The binder covers a mostly helical surface of a Bacillales acyl-CoA dehydrogenase/oxidase C-terminal domain-containing protein, where aromatic and aliphatic side chains lie among serines, asparagines and a few charged residues. It is an 83-residue minibinder that meets this target mainly through its third and fourth helices. All structures and binding outcomes here are computed, not measured.

Target sequence: MSTLLSSKNENLLNYINRFLEETRGLSLFEAFEWIFKAFENPIIISSNNYFLAPHSVLENPNTHILRGNNLYQLTELKFNKVNNHFMEHEMISLFKMDDIPEKGSNQIENIPLTKNDFAIFMRTWIALECLAYDKKLLSNRYSGKLPIIQYQMVKGQFSEAIIKIYSIINNYINGNTTLENKSFNVFIHNEIDDCMNTLINLTGGHGVLTETVSRKIYLSFVIKNLFVESE

Starting binder: MSKMEKKIEETKKEVEEERKKGDLKEVVESYKNGNGKLSEEDLFVIFDFGKRMLKEAKDELLEASPKEMLDFVKVIAIEAILN

Folding the sequences together gives this model.
């Protein structure tokens, strides 16, 4: 059985490093799969009465859904897909659970990955993927004799986005005490928002914004709204 | 040696100097003399320090590989600052 969080700071640090290294170049749904399949049986992390899942994870009959301290087998839950055409293209769907039993088939005393950890990991991953995608697009598109990325204003904006997202990654490498401070957690998620806005403005301002980037940014907001409690 | 590898070495020296002064020194001393718990104010001091170090590497960041970026972040991590 996976013991991803058996040692608080060491396991979380090792986990995020493995996540970032092993999912490079993968699709969004493969990154979701990576997080959920870190355990012997896949575990989907839910928030309130909702969960996000790639189709492949739901096809595994041994998949469980974590809600609070309870693990539920899929057969114990009544859930329906929430229509969302933006996410369907990414092969991920949003589901709403109804009439949730008071307790699941099992209970966990040590939560392997909190919903806030999930939110931060996925949102930083999305930001890194958007950064890489934008860098590639602007490196291959010309304005005059130079690739767009070679202009000083564009370089400045990319540097600012990189600084924001790696400042956030630095906090996770320093441990997860920041996640328990509500005010600081809100600040961190706002920094992710600012990074995403910088990235969308870079492509939109240069006429290269794609539906791919827009869908990822939309999903980042969905994850924030579902998994991160605001004040 | 890449630009980022050179910057990492320079930054190691800078972190060693910076942890001995100002707000960062106070965070280090509080952590060592206290229960090892960081206040909200300490978290912002450390975050701002990490951000400043990243800003000083602005030119190197544009060409750094993701591996080099993680190596840089480890140099400015709180464990490096506190130890």
């Amino acid at each position: 059985m996976s013991t991803l969080l058996s040692s608080k700071n060491e396991n979380l640090l090792n986990y995020i490093n493995r996540f970032l290294e092993e999912t490079r170049g993968l699709s969004l749904f493969e990154a979701f799969e990576w997080i959920f399949k870190a355990f012997e049986n896949p575990i989907i992390i839910s928030s309130n009465n909702y969960f996000l899942a790639p189709h492949s994870v739901l096809e595994n009959p041994n998949t469980h859904i974590l809600r609070g301290n309870n693990l539920y087998q899929l057969t114990e839950l009544k859930f329906n897909k929430v229509n969302n055409h933006f996410m369907e293209h990414e092969m991920i769907s949003l589901f709403k659970m109804d009439d949730i039993p008071e307790k699941g088939s099992n209970q966990i005393e040590n939560i392997p990955l909190t919903k806030n950890d999930f939110a931060i990991f996925m949102r930083t991953w999305i930001a890194l993927e958007c950064l890489a995608y934008d860098k590639k697009l602007l490196s291959n598109r010309y304005s005059g004799k130079l690739p767009i990325i070679q202009y000083q204003m564009v370089k400045g904006q990319f540097s600012e986005a990189i600084i924001k997202i790696y400042s956030i990654i630095n906090n996770y490498i320093n441990g997860n005490t920041t996640l328990e401070n509500k005010s600081f957690n809100v600040f961190i998620h706002n920094e992710i928002d600012d990074c995403m806005n910088t990235l969308i403005n870079l492509t939109g301002g240069h006429g290269v914004l794609t539906e791919t980037v827009s869908r990822k940014i939309y999903l980042s907001f969905v994850i924030k709204n579902l998994f991160v409690e605001s004040e | 040696m890449s630009k980022m590898e050179k910057k990492i070495e320079e930054t190691k020296k800078e972190v060693e100097e910076e942890r001995k002064k100002g707000d960062l020194k106070e965070v280090v001393e509080s952590y060592k003399n206290g229960n090892g718990k960081l206040s909200e104010e300490d978290l912002f001091v450390i975050f701002d320090f990490g951000k400043r170090m990243l800003k000083e590497a602005k030119d190197e960041l544009l060409e750094a590989s993701p591996k080099e970026m993680l190596d840089f972040v480890k140099v400015i991590a709180i464990e490096a600052i506190l130890n």

Each variant makes substitutions in the template, meaning the best binder so far, initially the starting design.

F44→E/P66→T replaces a ring resting on target F184 and F187 and a proline grazing target R24 and Y166. The mutant is predicted to bind less avidly than the template. T66 hydrogen-bonds to target R24, but E44 finds no steady partner and the binder shifts. A carboxylate is probably a poor match for two phenyl rings.

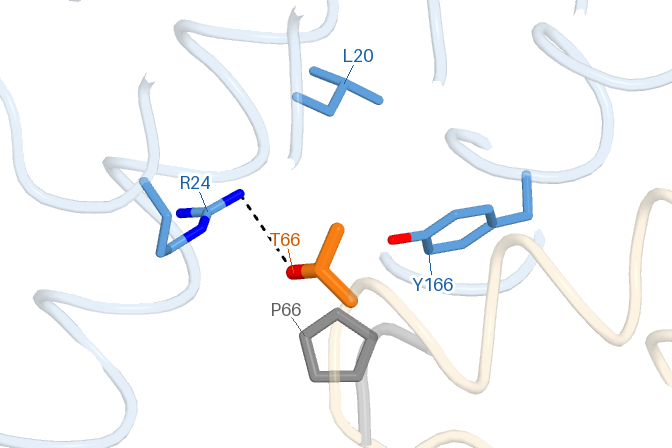
P66→T near target L20, R24 and Y166, with the old side chain gray, the new one orange and target residues blue. Only one of the repeated predictions is pictured each time, with dashes for its possible hydrogen bonds; the text goes by what most predictions agree on, which may be fewer bonds.

L61→F/I78→Y alters a leucine against target I162 and I163 and an isoleucine whose backbone hydrogen-bonds to target N174. Predicted affinity comes out behind the template's. Both rings keep those neighbors, but the hydrogen bond disappears, perhaps because the added bulk displaces the backbone.

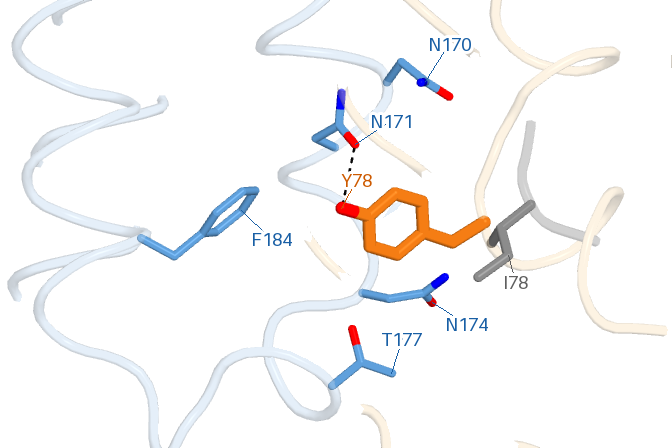
I78→Y beside target N170, N171 and N174.

P66→E/M69→L changes two helix 4 residues, the proline near target R24 and a methionine on target Y166. The computed verdict is improved binding, and this variant becomes the template. E66 forms a salt bridge with target R24, while L69 reaches target I162 as well as Y166. Charge pairing, fuller hydrophobic packing or both could be responsible.

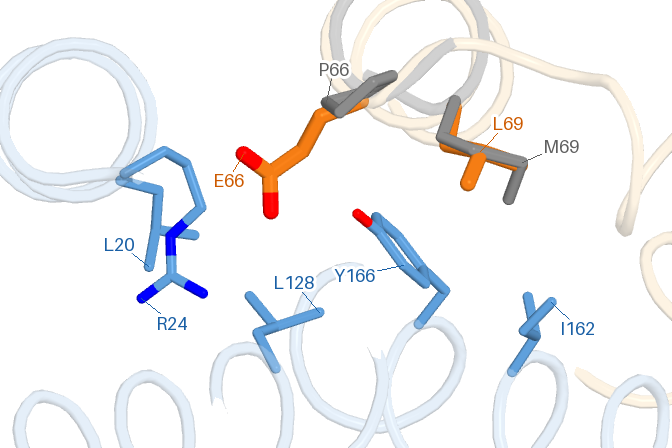
P66→E/M69→L with target R24, I162 and Y166.

F44→T/I78→T puts threonines in place of the ring on target F184 and F187 and the isoleucine on target N174. As modeled, it appears to impair binding severely. The binder shifts, T44 only brushes target F187, and T78 hydrogen-bonds to target N170 instead. Both replacements of F44 accompany a shift, suggesting that its ring helps seat the binder.

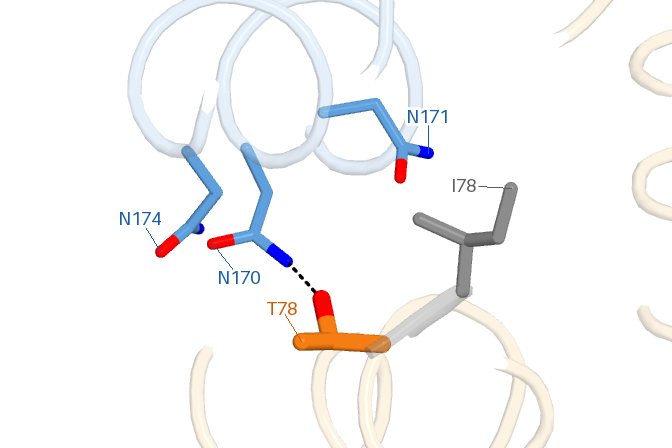
I78→T near target N170, N171 and N174, with the old binder laid onto the new pose.

E66→M/V73→Y replaces the glutamate paired with target R24 and a valine nestled among target Y166, I169, N170 and I173. The mutant is expected to bind far less avidly than the template. It cannot be placed reliably on the target, so its contacts are unknown. Crowding by the tyrosine and loss of the charge pair are both plausible causes.

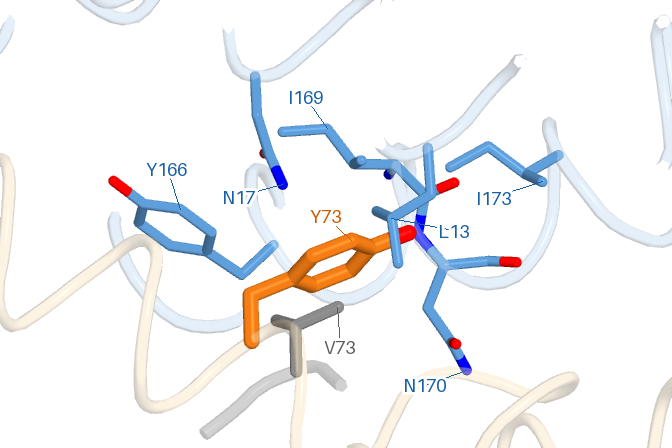
V73→Y among target Y166, I169, N170 and I173.

F47→Y/I81→L adds a hydroxyl to a ring surrounded by target S167, N171, F184, F187, I188 and E191, and swaps an isoleucine with no lasting target contact. Predicted affinity comes out ahead, and both substitutions enter the template. Y47 keeps the ring's contacts and adds a hydrogen bond to target E191. That bond is the likelier explanation, since L81 also lacks a steady partner.

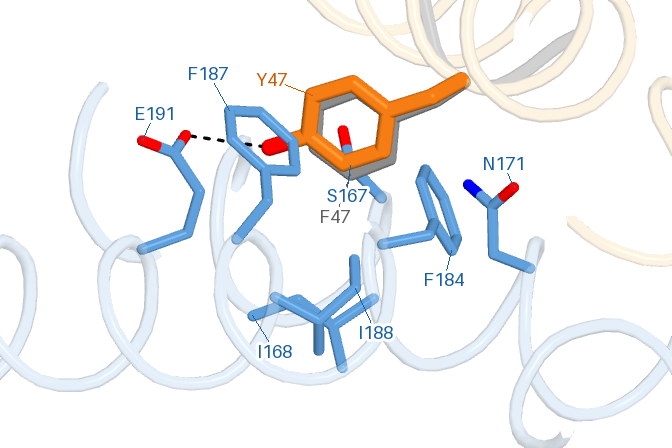
F47→Y with target S167, F184, F187, I188 and E191.

L43→I/L62→V/L70→K replaces three leucines: the first lies on target T178, N181 and F184, the second on K135, K155 and F158, and the third on L20 and Y166. The predicted verdict is essentially unchanged binding, and the template stays. I43 still touches target F184, V62 keeps the backbone hydrogen bond to target K135 and adds I149 and S159, and K70 only skims the surface. Small gains and losses may cancel.

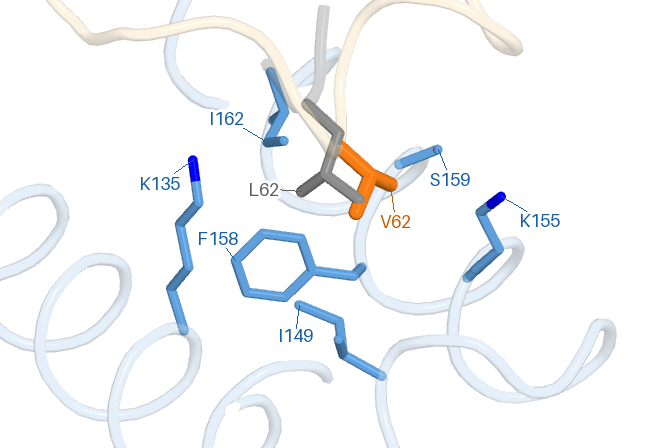
L62→V beside target K135, I149, K155, F158 and S159.

E66→V/V73→F exchanges the partner of target R24 and the valine on target Y166 and N170. The modeled effect is greatly impaired binding, with no dependable bound arrangement. Position 73 may lack room for a ring, but both aromatic substitutions there come with loss of E66, so the causes cannot be separated.

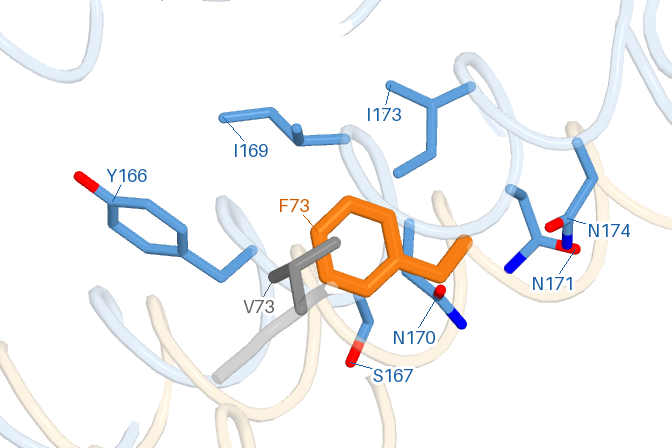
V73→F near target Y166, N170 and I173, with the variant laid onto the earlier design's pose.

Y31→D/K51→I changes a helix 2 tyrosine grazing target N174 and a lysine that lies on target I163 and pairs with E191. This mutant is predicted to bind much less avidly than the template. D31 has no stable contact, and I51 touches target S167 instead. The lost salt bridge is a likely cost, though D31 might also disturb the binder's fold.

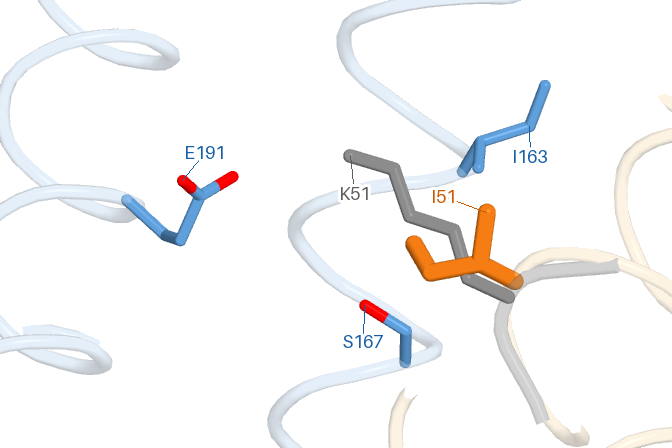
K51→I with target I163, S167 and E191.

Y47→F/L69→I removes the hydroxyl bonded to target E191 and reshapes the leucine spanning target I162 and Y166. Computed affinity falls behind the template's. F47 keeps the ring's packing without the hydrogen bond, and I69 reaches only target Y166. Either loss could matter.

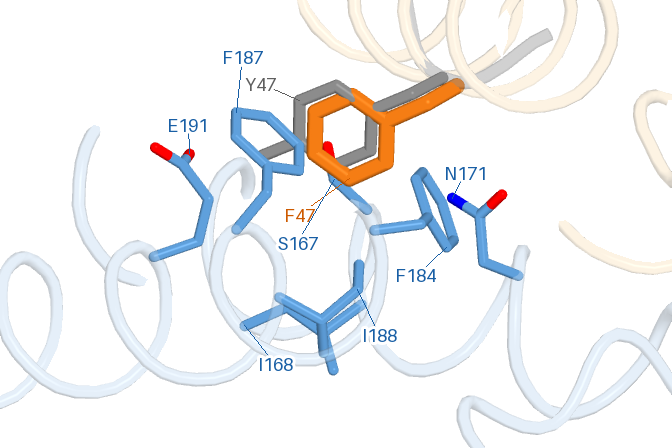
Y47→F among target F184, F187, I188 and E191.

L43→N/I46→L/K55→E alters helix 3 at a leucine on target T178, N181 and F184, an isoleucine brushing target N170, N171 and N174, and a lysine on target I163. The verdict is improved predicted binding, and all three substitutions carry forward. N43 hydrogen-bonds to target N176 while still touching F184, L46 settles against target N174, and E55 stays on target I163. A closer fit to the asparagine-rich patch may explain the gain, though no substitution is tested alone.

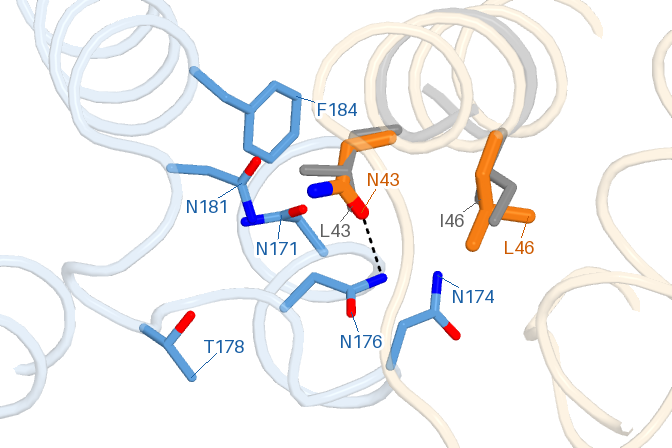
L43→N/I46→L beside target N174, N176 and F184.

N43→F/L69→V replaces the asparagine bonded to target N176 and shortens the leucine on target I162 and Y166. In the model, binding appears sharply impaired. F43 lies against target N171, N174, G175 and L179, and V69 retains only target Y166. The ring's new contacts apparently cannot make up for the lost hydrogen bond and shorter reach.

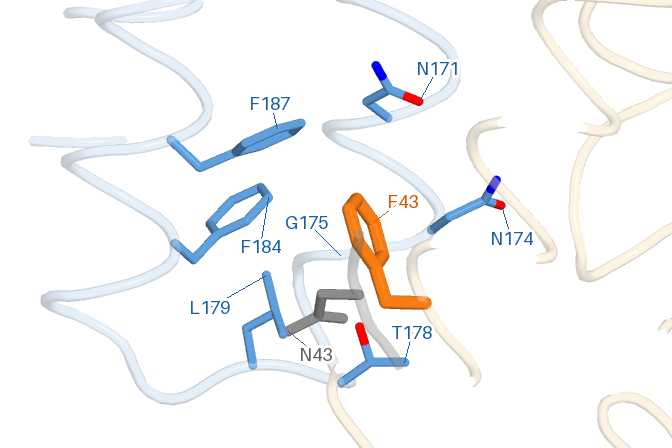
N43→F near target N171, N174, G175 and L179.

K51→R/L54→V/L62→E changes the lysine paired with target E191, a leucine on target I163, Y166 and S167, and another on target K135, I149, K155 and F158. The mutant is expected to bind far less avidly than the template. R51 makes no salt bridge despite its charge, V54 keeps only target I163, and E62 merely grazes target K155 and S159. Thinner contact along helix 3 probably accounts for the drop.

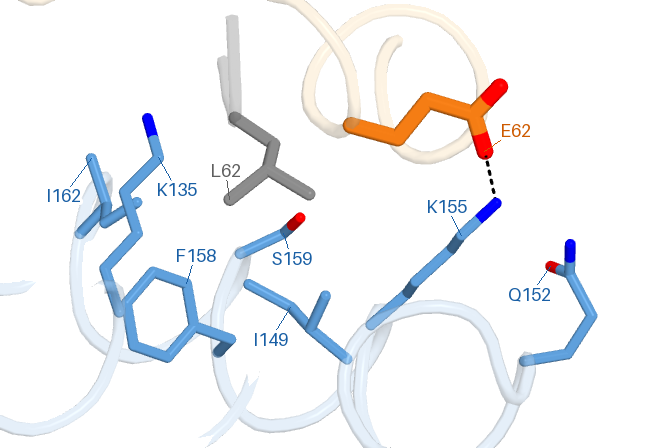
L62→E with target K135, I149, K155 and F158.

Y47→F/L69→V trims the tyrosine bonded to target E191 and the leucine bridging target I162 and Y166. Predicted affinity comes out far behind the template's. F47 stays on target F184 and F187 but loses E191, and V69 loses target I162. The fall is steeper than with isoleucine at 69, possibly because valine is smaller, although the templates differ too.

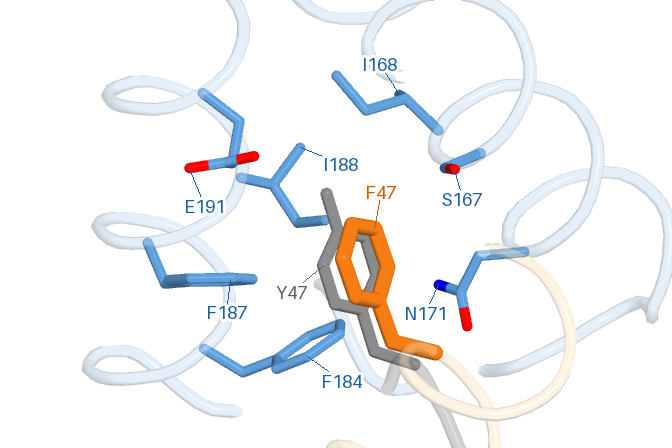
Y47→F beside target I168, N171, F187 and E191.

Y47→F/E55→L takes away the same hydroxyl and replaces the glutamate lying on target I163. The computed verdict is reduced binding. L55 still touches target I163, whereas F47 cannot hydrogen-bond to target E191. With binder L69 intact here, the result points toward the hydroxyl, though an effect of L55 cannot be excluded.

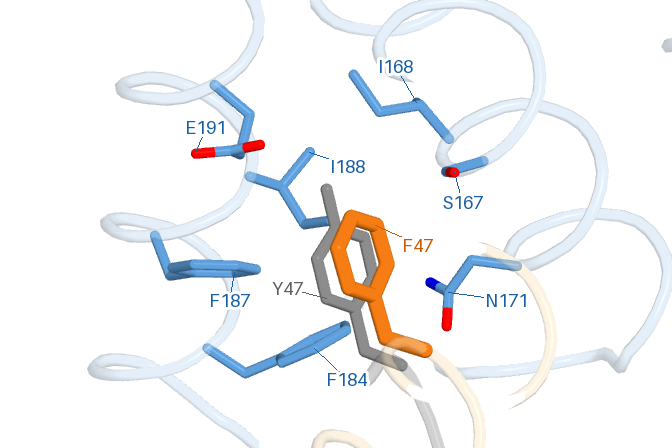
Y47→F with target S167, F184, I188 and E191.

The best design overall carries L43→N/I46→L/F47→Y/K55→E/P66→E/M69→L/I81→L and is predicted to bind far better than the starting binder.

Final binder: MSKMEKKIEETKKEVEEERKKGDLKEVVESYKNGNGKLSEEDNFVLYDFGKRMLEEAKDELLEASEKELLDFVKVIAIEALLN

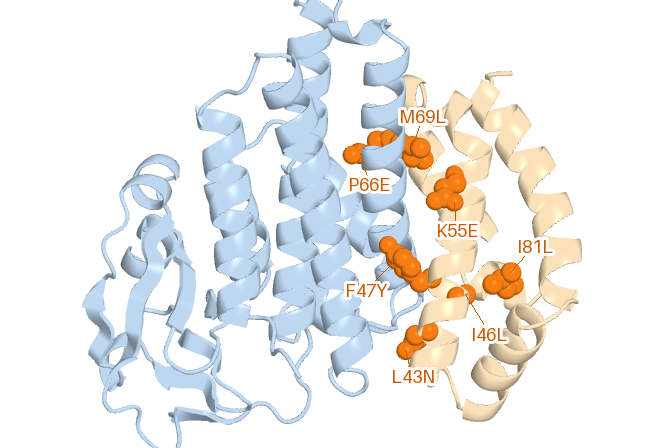
The final complex, with the target pale blue, the binder pale orange and side chains that differ from the start as orange spheres.

The predictions favor a binder that lays well-fitted nonpolar side chains along the target's helices and meets nearby polar groups with specific partners. Because substitutions always come in groups, each positional preference is an inference. On binder helix 3, the favored pattern is an aromatic ring at 44 for target F184 and F187, with tyrosine at 47 and lysine at 51 both engaging target E191. Leucines at 54, 61 and 62 cover the stretch around target F158, I162, I163 and Y166, while asparagine at 43 and leucine at 46 suit target N176 and N174. On helix 4, the predictions favor glutamate at 66 for target R24, leucine at 69 to span target I162 and Y166, and a compact valine at 73. Just beyond, isoleucine at 78 preserves a backbone hydrogen bond to target N174.

They disfavor polar replacements at binder position 44, loss of the hydroxyl at 47 or the lysine at 51, β-branched residues at 69, and a ring at 73 combined with an uncharged residue at 66. Conservative aliphatic swaps at 43 and 62 appear tolerated, whereas variants with phenylalanine at 43 or glutamate at 62 are predicted to bind much more weakly.